Mutating a minibinder against a NifU C-terminal domain protein

The starting design is a 73-residue minibinder that rests its first and third helices against a largely helical surface. Its target is a NIF system FeS cluster assembly NifU C-terminal domain-containing protein from Bacteroidota. All structures and binding outcomes here are computed, not measured in an assay.

Target sequence: MSTSEKKELLQRIDLALNDVRPHLKVDGGNVEVVDVTEDNIVKIKWLGACENCNMSVMTMRAGIEQALRSKIPQIQSVEAVNGIELS

Starting design: SLPSDAEVLAFFERIMKEAVDAAKKVDGSREDLERAASRVVDRYLAGVKSPLIRKGARKIPPLAAAIVLSQRQ

Co-folded model of the target and the binder:
């Protein structure tokens, strides 16, 4: 994947994330895309308040995967580069 | 034993996929799509007592409907 193609894919991913951002903002959160790999694995970073519970984050991660794959069928999976720690 | 984070995520991914698939089959309002997705969630939550898991899964129907509606544009 060329640098230009990667930049365009990242822009498409960012636009597709707008479908889920309103739902993240209800919990005081947001998300950004930080990378997409040659194998079409999307790397995201959670933004916002750390008081969001782990279950809301897992729901949103599942929703992000479906939203992205619906518009960009080649997306394999979504991984977060940061996490909410559980104890 | 308690489910791991990976097990919970896989559970929500499965529910989300099926909820989106169910909503795709419905021609109607956002409420109609949410209702179809909610029937899926209700089935998966049968016997689930964890308030945290139930609360997380309750966010699925409006999100599934939003995803499907965005595809139709």
């Amino acid at each position: 994947m060329s640098t230009s193609e990667k930049k365009e894919l990242l822009q498409r991913i960012d636009l597709a994330l707008n479908d889920v951002r309103p739902h993240l903002k209800v919990d005081g959160g947001n998300v950004e895309v930080v990378d997409v790999t040659e194998d079409n694995i999307v790397k995201i970073k959670w933004l916002g308040a750390c008081e969001n519970c782990n279950m809301s984050v897992m729901t949103m991660r599942a929703g992000i995967e479906q939203a992205l794959r619906s518009k960009i069928p080649q997306i394999q999976s979504v991984e977060a580069v940061n996490g909410i720690e559980l104890s | 034993s308690l489910p791991s984070d990976a097990e919970v995520l896989a559970f929500f991914e499965r529910i989300m996929k099926e909820a989106v698939d169910a909503a795709k089959k419905v021609d109607g309002s956002r409420e109609d799509l949410e209702r179809a997705a909610s029937r899926v969630v209700d089935r998966y939550l049968a016997g689930v007592k964890s308030p945290l898991i139930r609360k997380g899964a309750r966010k699925i129907p409006p999100l599934a409907a939003a995803i499907v509606l965005s595809q139709r544009q």

The binder's helix 1 runs along target residues M55, M58, R61, A62, G63 and Q66. Helix 3 crosses the target's T59 and lies against its D19, V20, H23, D27, M60, A67 and S70. Mutations are always in the binder, and each mutant is built on and compared with the incumbent, the best design so far.

L52E changes a helix 3 leucine that only grazes the target's M55. The mutation is predicted to stabilize the complex, and this mutant becomes the incumbent. Glutamate is just as marginal a neighbor of M55, so the contacts do not explain the gain.

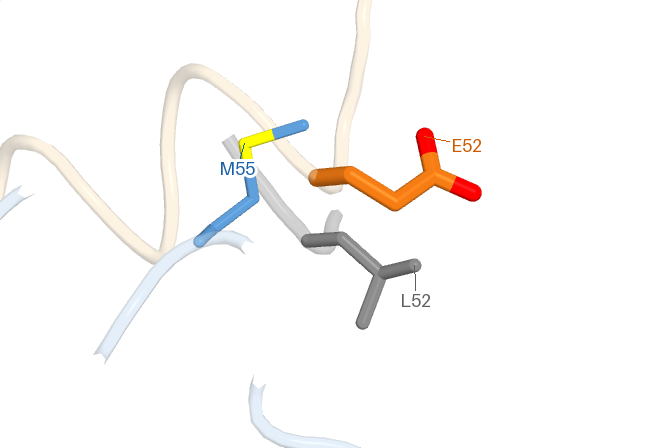
L52E beside target M55, with the old side chain in gray, the new one in orange and target residues in blue. Dashes in these pictures mark polar contacts in a single prediction; the discussion ignores those that don't recur across predictions.

E13Y replaces a helix 1 glutamate that lies against the target's A62, near the like charge of E65. Predicted binding is essentially unchanged, and the incumbent stays. Tyrosine contacts target R61, A62 and E65 and hydrogen bonds to E65, yet neither this nor removing the charge brings a net benefit.

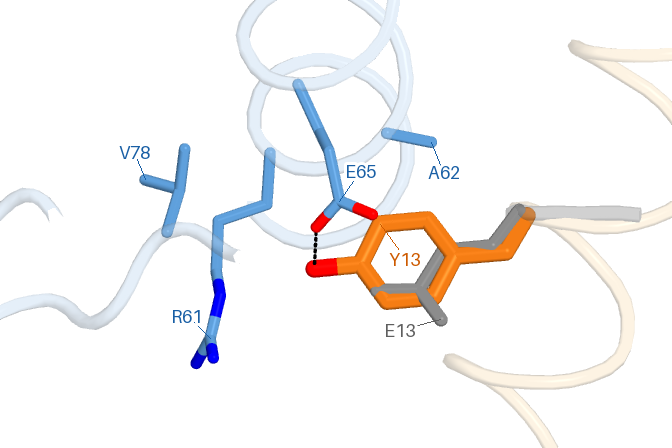
E13Y with target R61, A62, E65 and V78.

E13D shortens the same glutamate, keeping its charge. This mutant is predicted to bind about as well as the incumbent and is set aside. Aspartate forms a salt bridge with target R61 but remains near E65, while the binder's L9 loses R61. Position 13 appears tolerant.

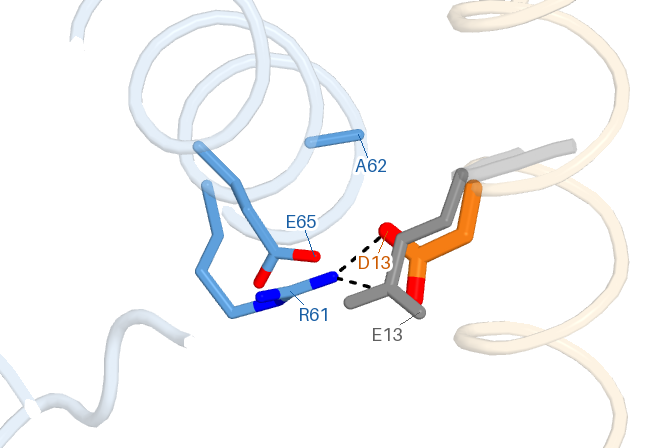
E13D with target R61, A62 and E65.

L63N alters a helix 3 leucine nestled among the target's V20, H23, M60 and G63. It is predicted to destabilize the complex and is dropped. Asparagine hydrogen bonds to H23 but leaves the other residues behind. A polar bond probably cannot repay the loss of nonpolar packing, even with some new contacts elsewhere.

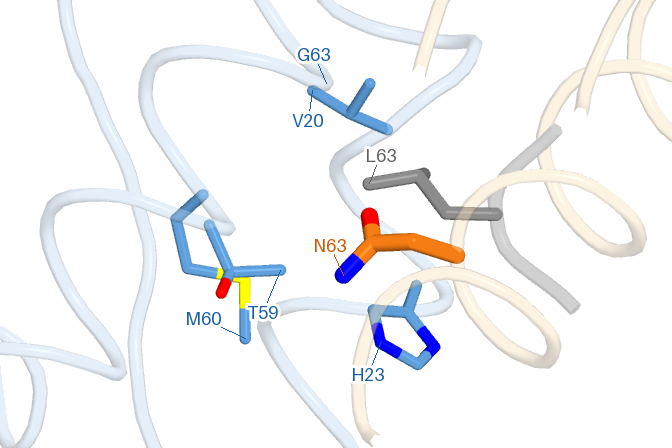
L63N with target V20, H23, T59, M60 and G63.

S70D changes a helix 3 serine that touches and hydrogen bonds to the target's D19. The mutant is predicted to bind far worse and is discarded. Aspartate gains a salt bridge with target K71, but puts a negative charge against D19 where the hydrogen bond was. That repulsion likely dominates.

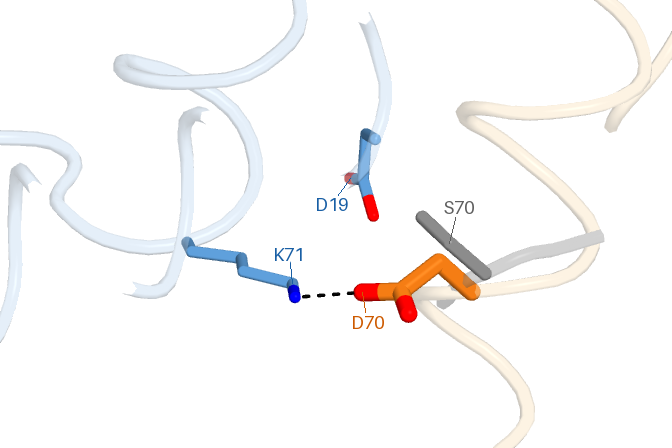
S70D with target D19 and K71.

A57N enlarges a helix 3 alanine that just brushes the target's T59. The complex is predicted to be strongly destabilized, so alanine stays. Asparagine makes no more contact with T59, and the binder's K59 loses a hydrogen bond to target S56. The contacts hardly account for so large an effect; perhaps the larger, less helix-friendly residue disturbs the binder itself.

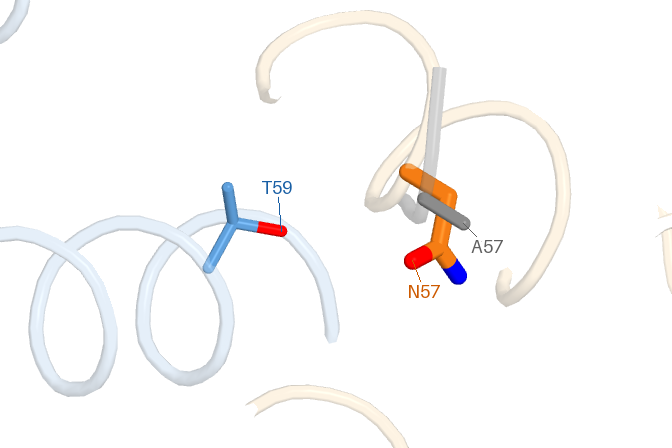
A57N with target T59.

L9K swaps a helix 1 leucine resting on the target's M58 and R61. Predicted stability holds about level, and the incumbent stands. Lysine keeps both contacts, its hydrocarbon stem plausibly standing in for leucine, although its charge is near R61. Elsewhere, binder I60 picks up target T59 and binder D5 loses M58.

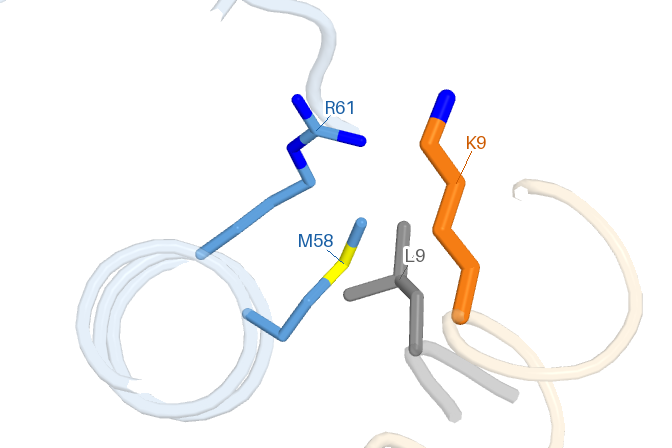
L9K with target M58 and R61.

I67V trims a helix 3 isoleucine that sits on the target's G63 and A67. The mutant is predicted to bind worse and is not kept. Valine retains A67 but no longer reaches G63. Although other binder residues gain contacts, the shorter side chain probably underfills this spot.

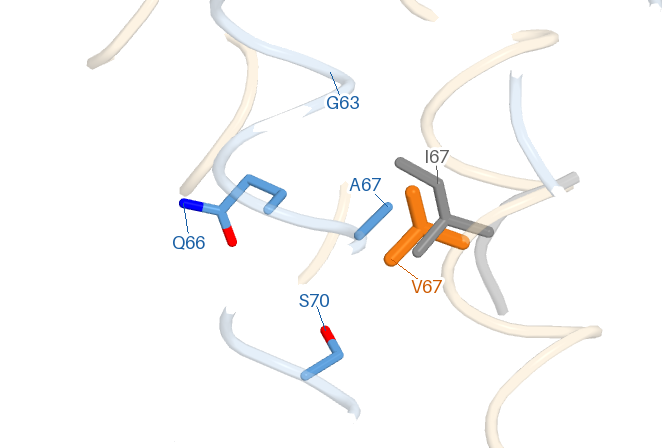
I67V with target G63, Q66, A67 and S70.

Q71L replaces a helix 3 glutamine that contacts and hydrogen bonds to the target's S70. This mutant is predicted to bind better and takes over as the incumbent. Leucine gives up the hydrogen bond but lies against both S70 and K71 of the target. Covering the nonpolar part of that lysine may be worth more than a bond that water can also supply.

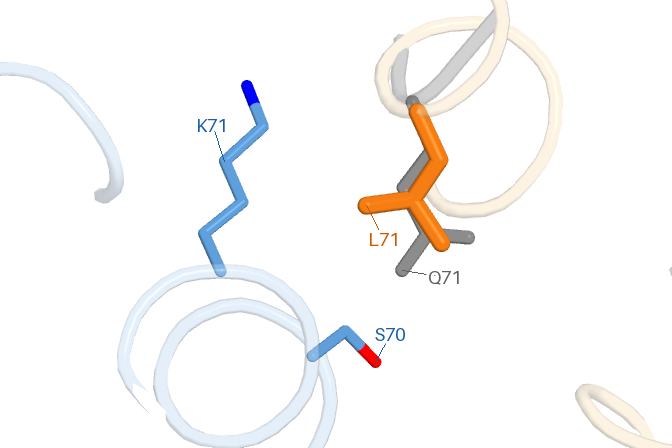
Q71L with target S70 and K71.

A66S adds a hydroxyl to a helix 3 alanine that scarcely meets the target's D19 and H23. It is predicted to stabilize the complex and joins L52E + Q71L in the incumbent. Serine touches H23 and hydrogen bonds to it, likely gaining a polar partner for very little bulk. Meanwhile binder F12 gains target T59, and binder I67 loses G63.

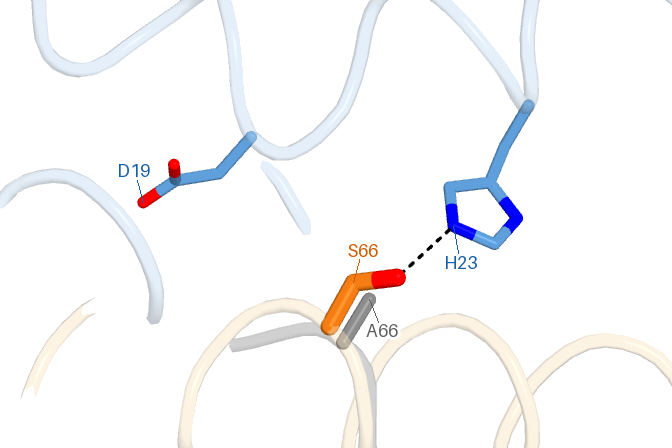
A66S with target D19 and H23.

V20Y changes the binder's helix 1 valine, which now rests on the target's Q66. The mutant is predicted to bind much like the incumbent, so valine remains. Tyrosine extends to target S70 as well, but binder K17 loses Q66 and binder I53 loses M55. The gains and losses may cancel.

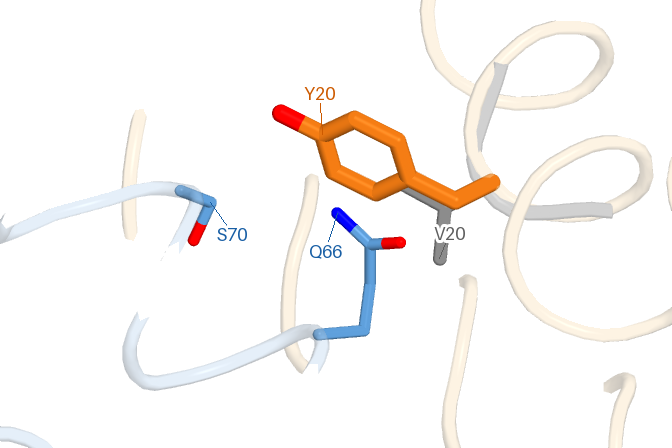
V20Y with target Q66 and S70.

S66H replaces the serine that hydrogen bonds to the target's H23. The prediction is for far worse binding, and serine is retained. Histidine touches target D19 and H23 and bonds to the D19 backbone, but the bond to H23 disappears, as does the one from binder S70 to target K71. The ring may be too bulky to leave its neighbors undisturbed.

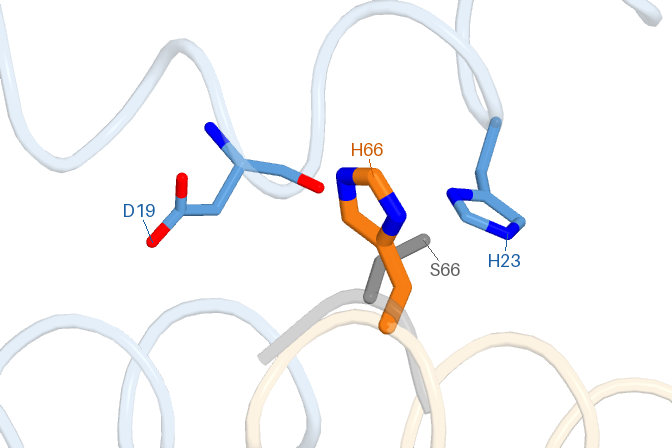
S66H with target D19 and H23.

S66K puts lysine in place of that same serine beside target H23. It is predicted to destabilize the complex and is rejected. Lysine lies along target D19 and H23 with no hydrogen bond or salt bridge. Flexibility may make it less disruptive than histidine, but the site seems to prefer a small hydrogen-bonding residue.

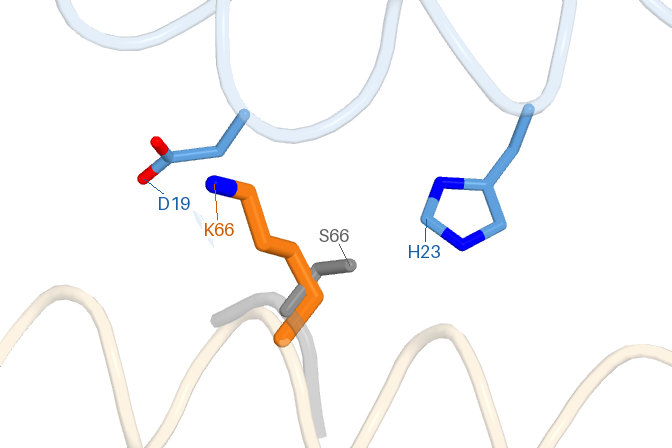
S66K with target D19 and H23.

D5P changes a helix 1 aspartate touching the target's M58 and L86. There is no appreciable change in predicted binding, and the incumbent holds. Proline trades those contacts for target I84, in a loop. Proline is often tolerated at the start of a helix, and the aspartate's contacts appear replaceable.

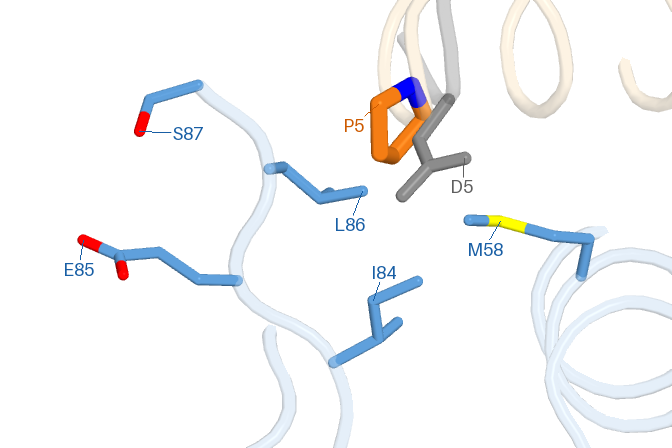
D5P with target M58, I84, E85, L86 and S87.

I67F enlarges the isoleucine, which in this incumbent lies against the target's Q66 and A67. The mutant is predicted to bind far worse and is abandoned. Phenylalanine adds target D19, V20 and G63, but binder K17 and I53 lose their contacts and binder K59 loses its hydrogen bond to target S56. The ring may wedge the partners out of register: touching more need not mean fitting better.

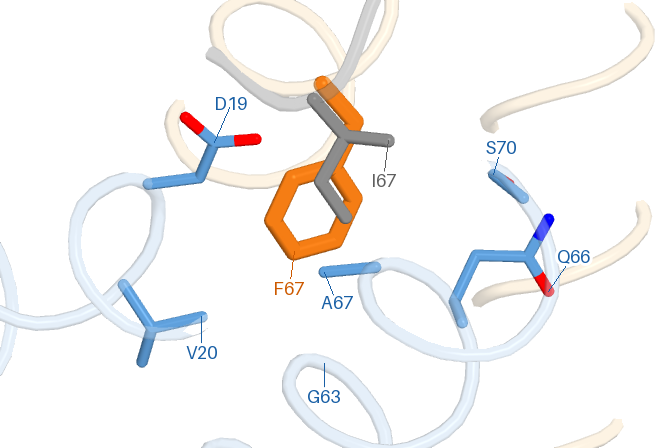
I67F with target D19, V20, G63, Q66, A67 and S70.

M16E replaces a helix 1 methionine spanning the target's A62, G63 and Q66. A large destabilization of the complex is predicted, so methionine stays. Glutamate keeps G63 and Q66 but loses A62, and binder K59 again loses its bond to target S56. Alanine and glycine offer no compensating charge, so stripping water from the carboxylate is probably costly.

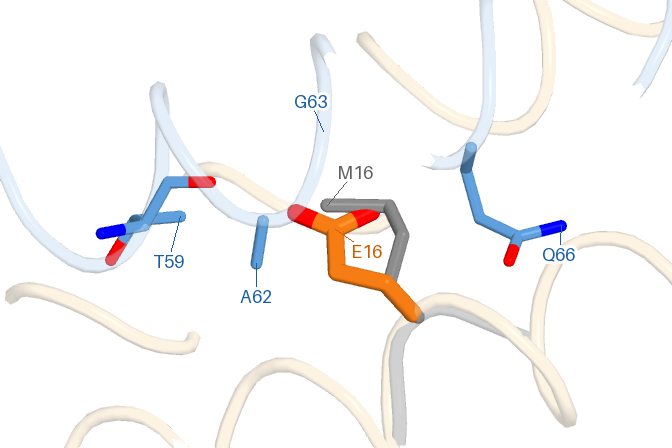
M16E with target T59, A62, G63 and Q66.

K59R changes the helix 3 lysine that forms a salt bridge with the target's D27 and hydrogen bonds to S56. The mutant is predicted to bind neither better nor worse, and lysine is kept. Arginine preserves both interactions and adds a bond to the backbone of target H23, though it packs less against S56. Either positive residue seems to serve.

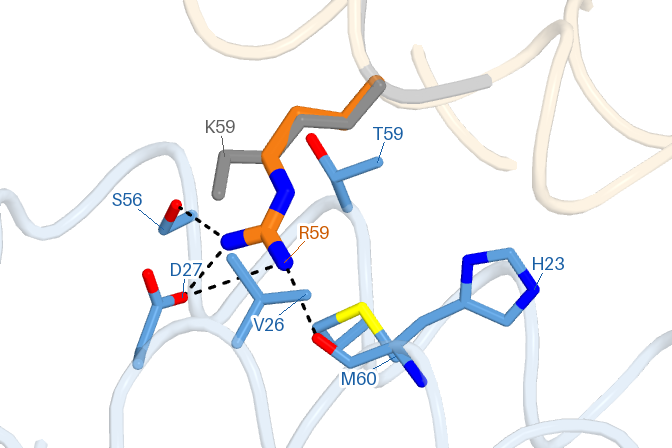
K59R with target H23, V26, D27, S56, T59 and M60.

I67E puts glutamate in place of the isoleucine against target Q66 and A67. The mutant is predicted to bind far worse and is not adopted. Its placement on the target is too uncertain for contacts to be read. A charge presumably suits this spot poorly, consistent with the valine and phenylalanine mutants in suggesting a closely fitted nonpolar site.

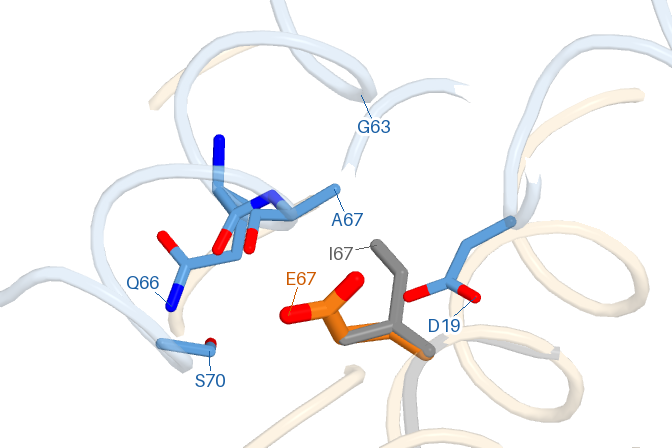
I67E laid onto the incumbent's pose, with target D19, G63, Q66, A67 and S70.

The best design overall carries L52E + A66S + Q71L. It is predicted to bind far better than the starting design, and its modelled interface is confident.

Final design: SLPSDAEVLAFFERIMKEAVDAAKKVDGSREDLERAASRVVDRYLAGVKSPEIRKGARKIPPLAASIVLSLRQ

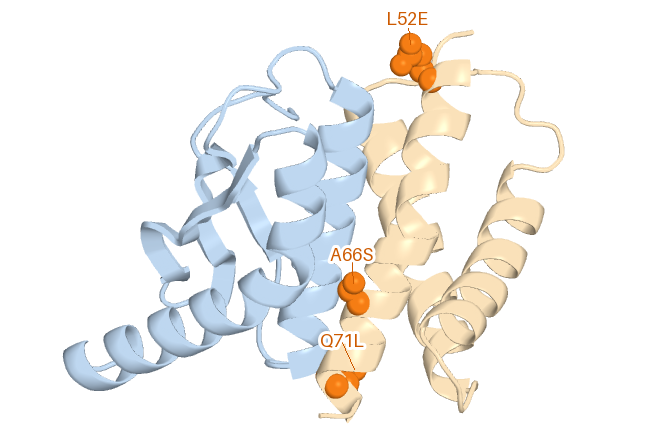
The whole final complex, with the target in pale blue, the binder in pale orange and the side chains that differ from the start as orange spheres.

Against this target, the predictions favor a well-fitted nonpolar center: binder M16 over target A62 and G63, L63 against target V20, H23 and M60, and I67 over target Q66 and A67, with L71 extending the packing to target K71. Binder V8 and F12 cover target M55 and M58, though neither is tested by mutation.

Around that center, the predictions favor small residues: serine at binder position 66 for target H23, serine at 70 for target D19, and alanine at 57. Lysine or arginine at 59 pairs with target D27, and glutamate is preferred to leucine at 52 for reasons the contacts leave unclear. Positions 5, 9, 13 and 20 tolerate the changes tried. The things to avoid are polar or charged residues at 16, 63 and 67, a smaller or larger side chain at 67, bulk at 66, and a negative charge at 70 facing the target's D19.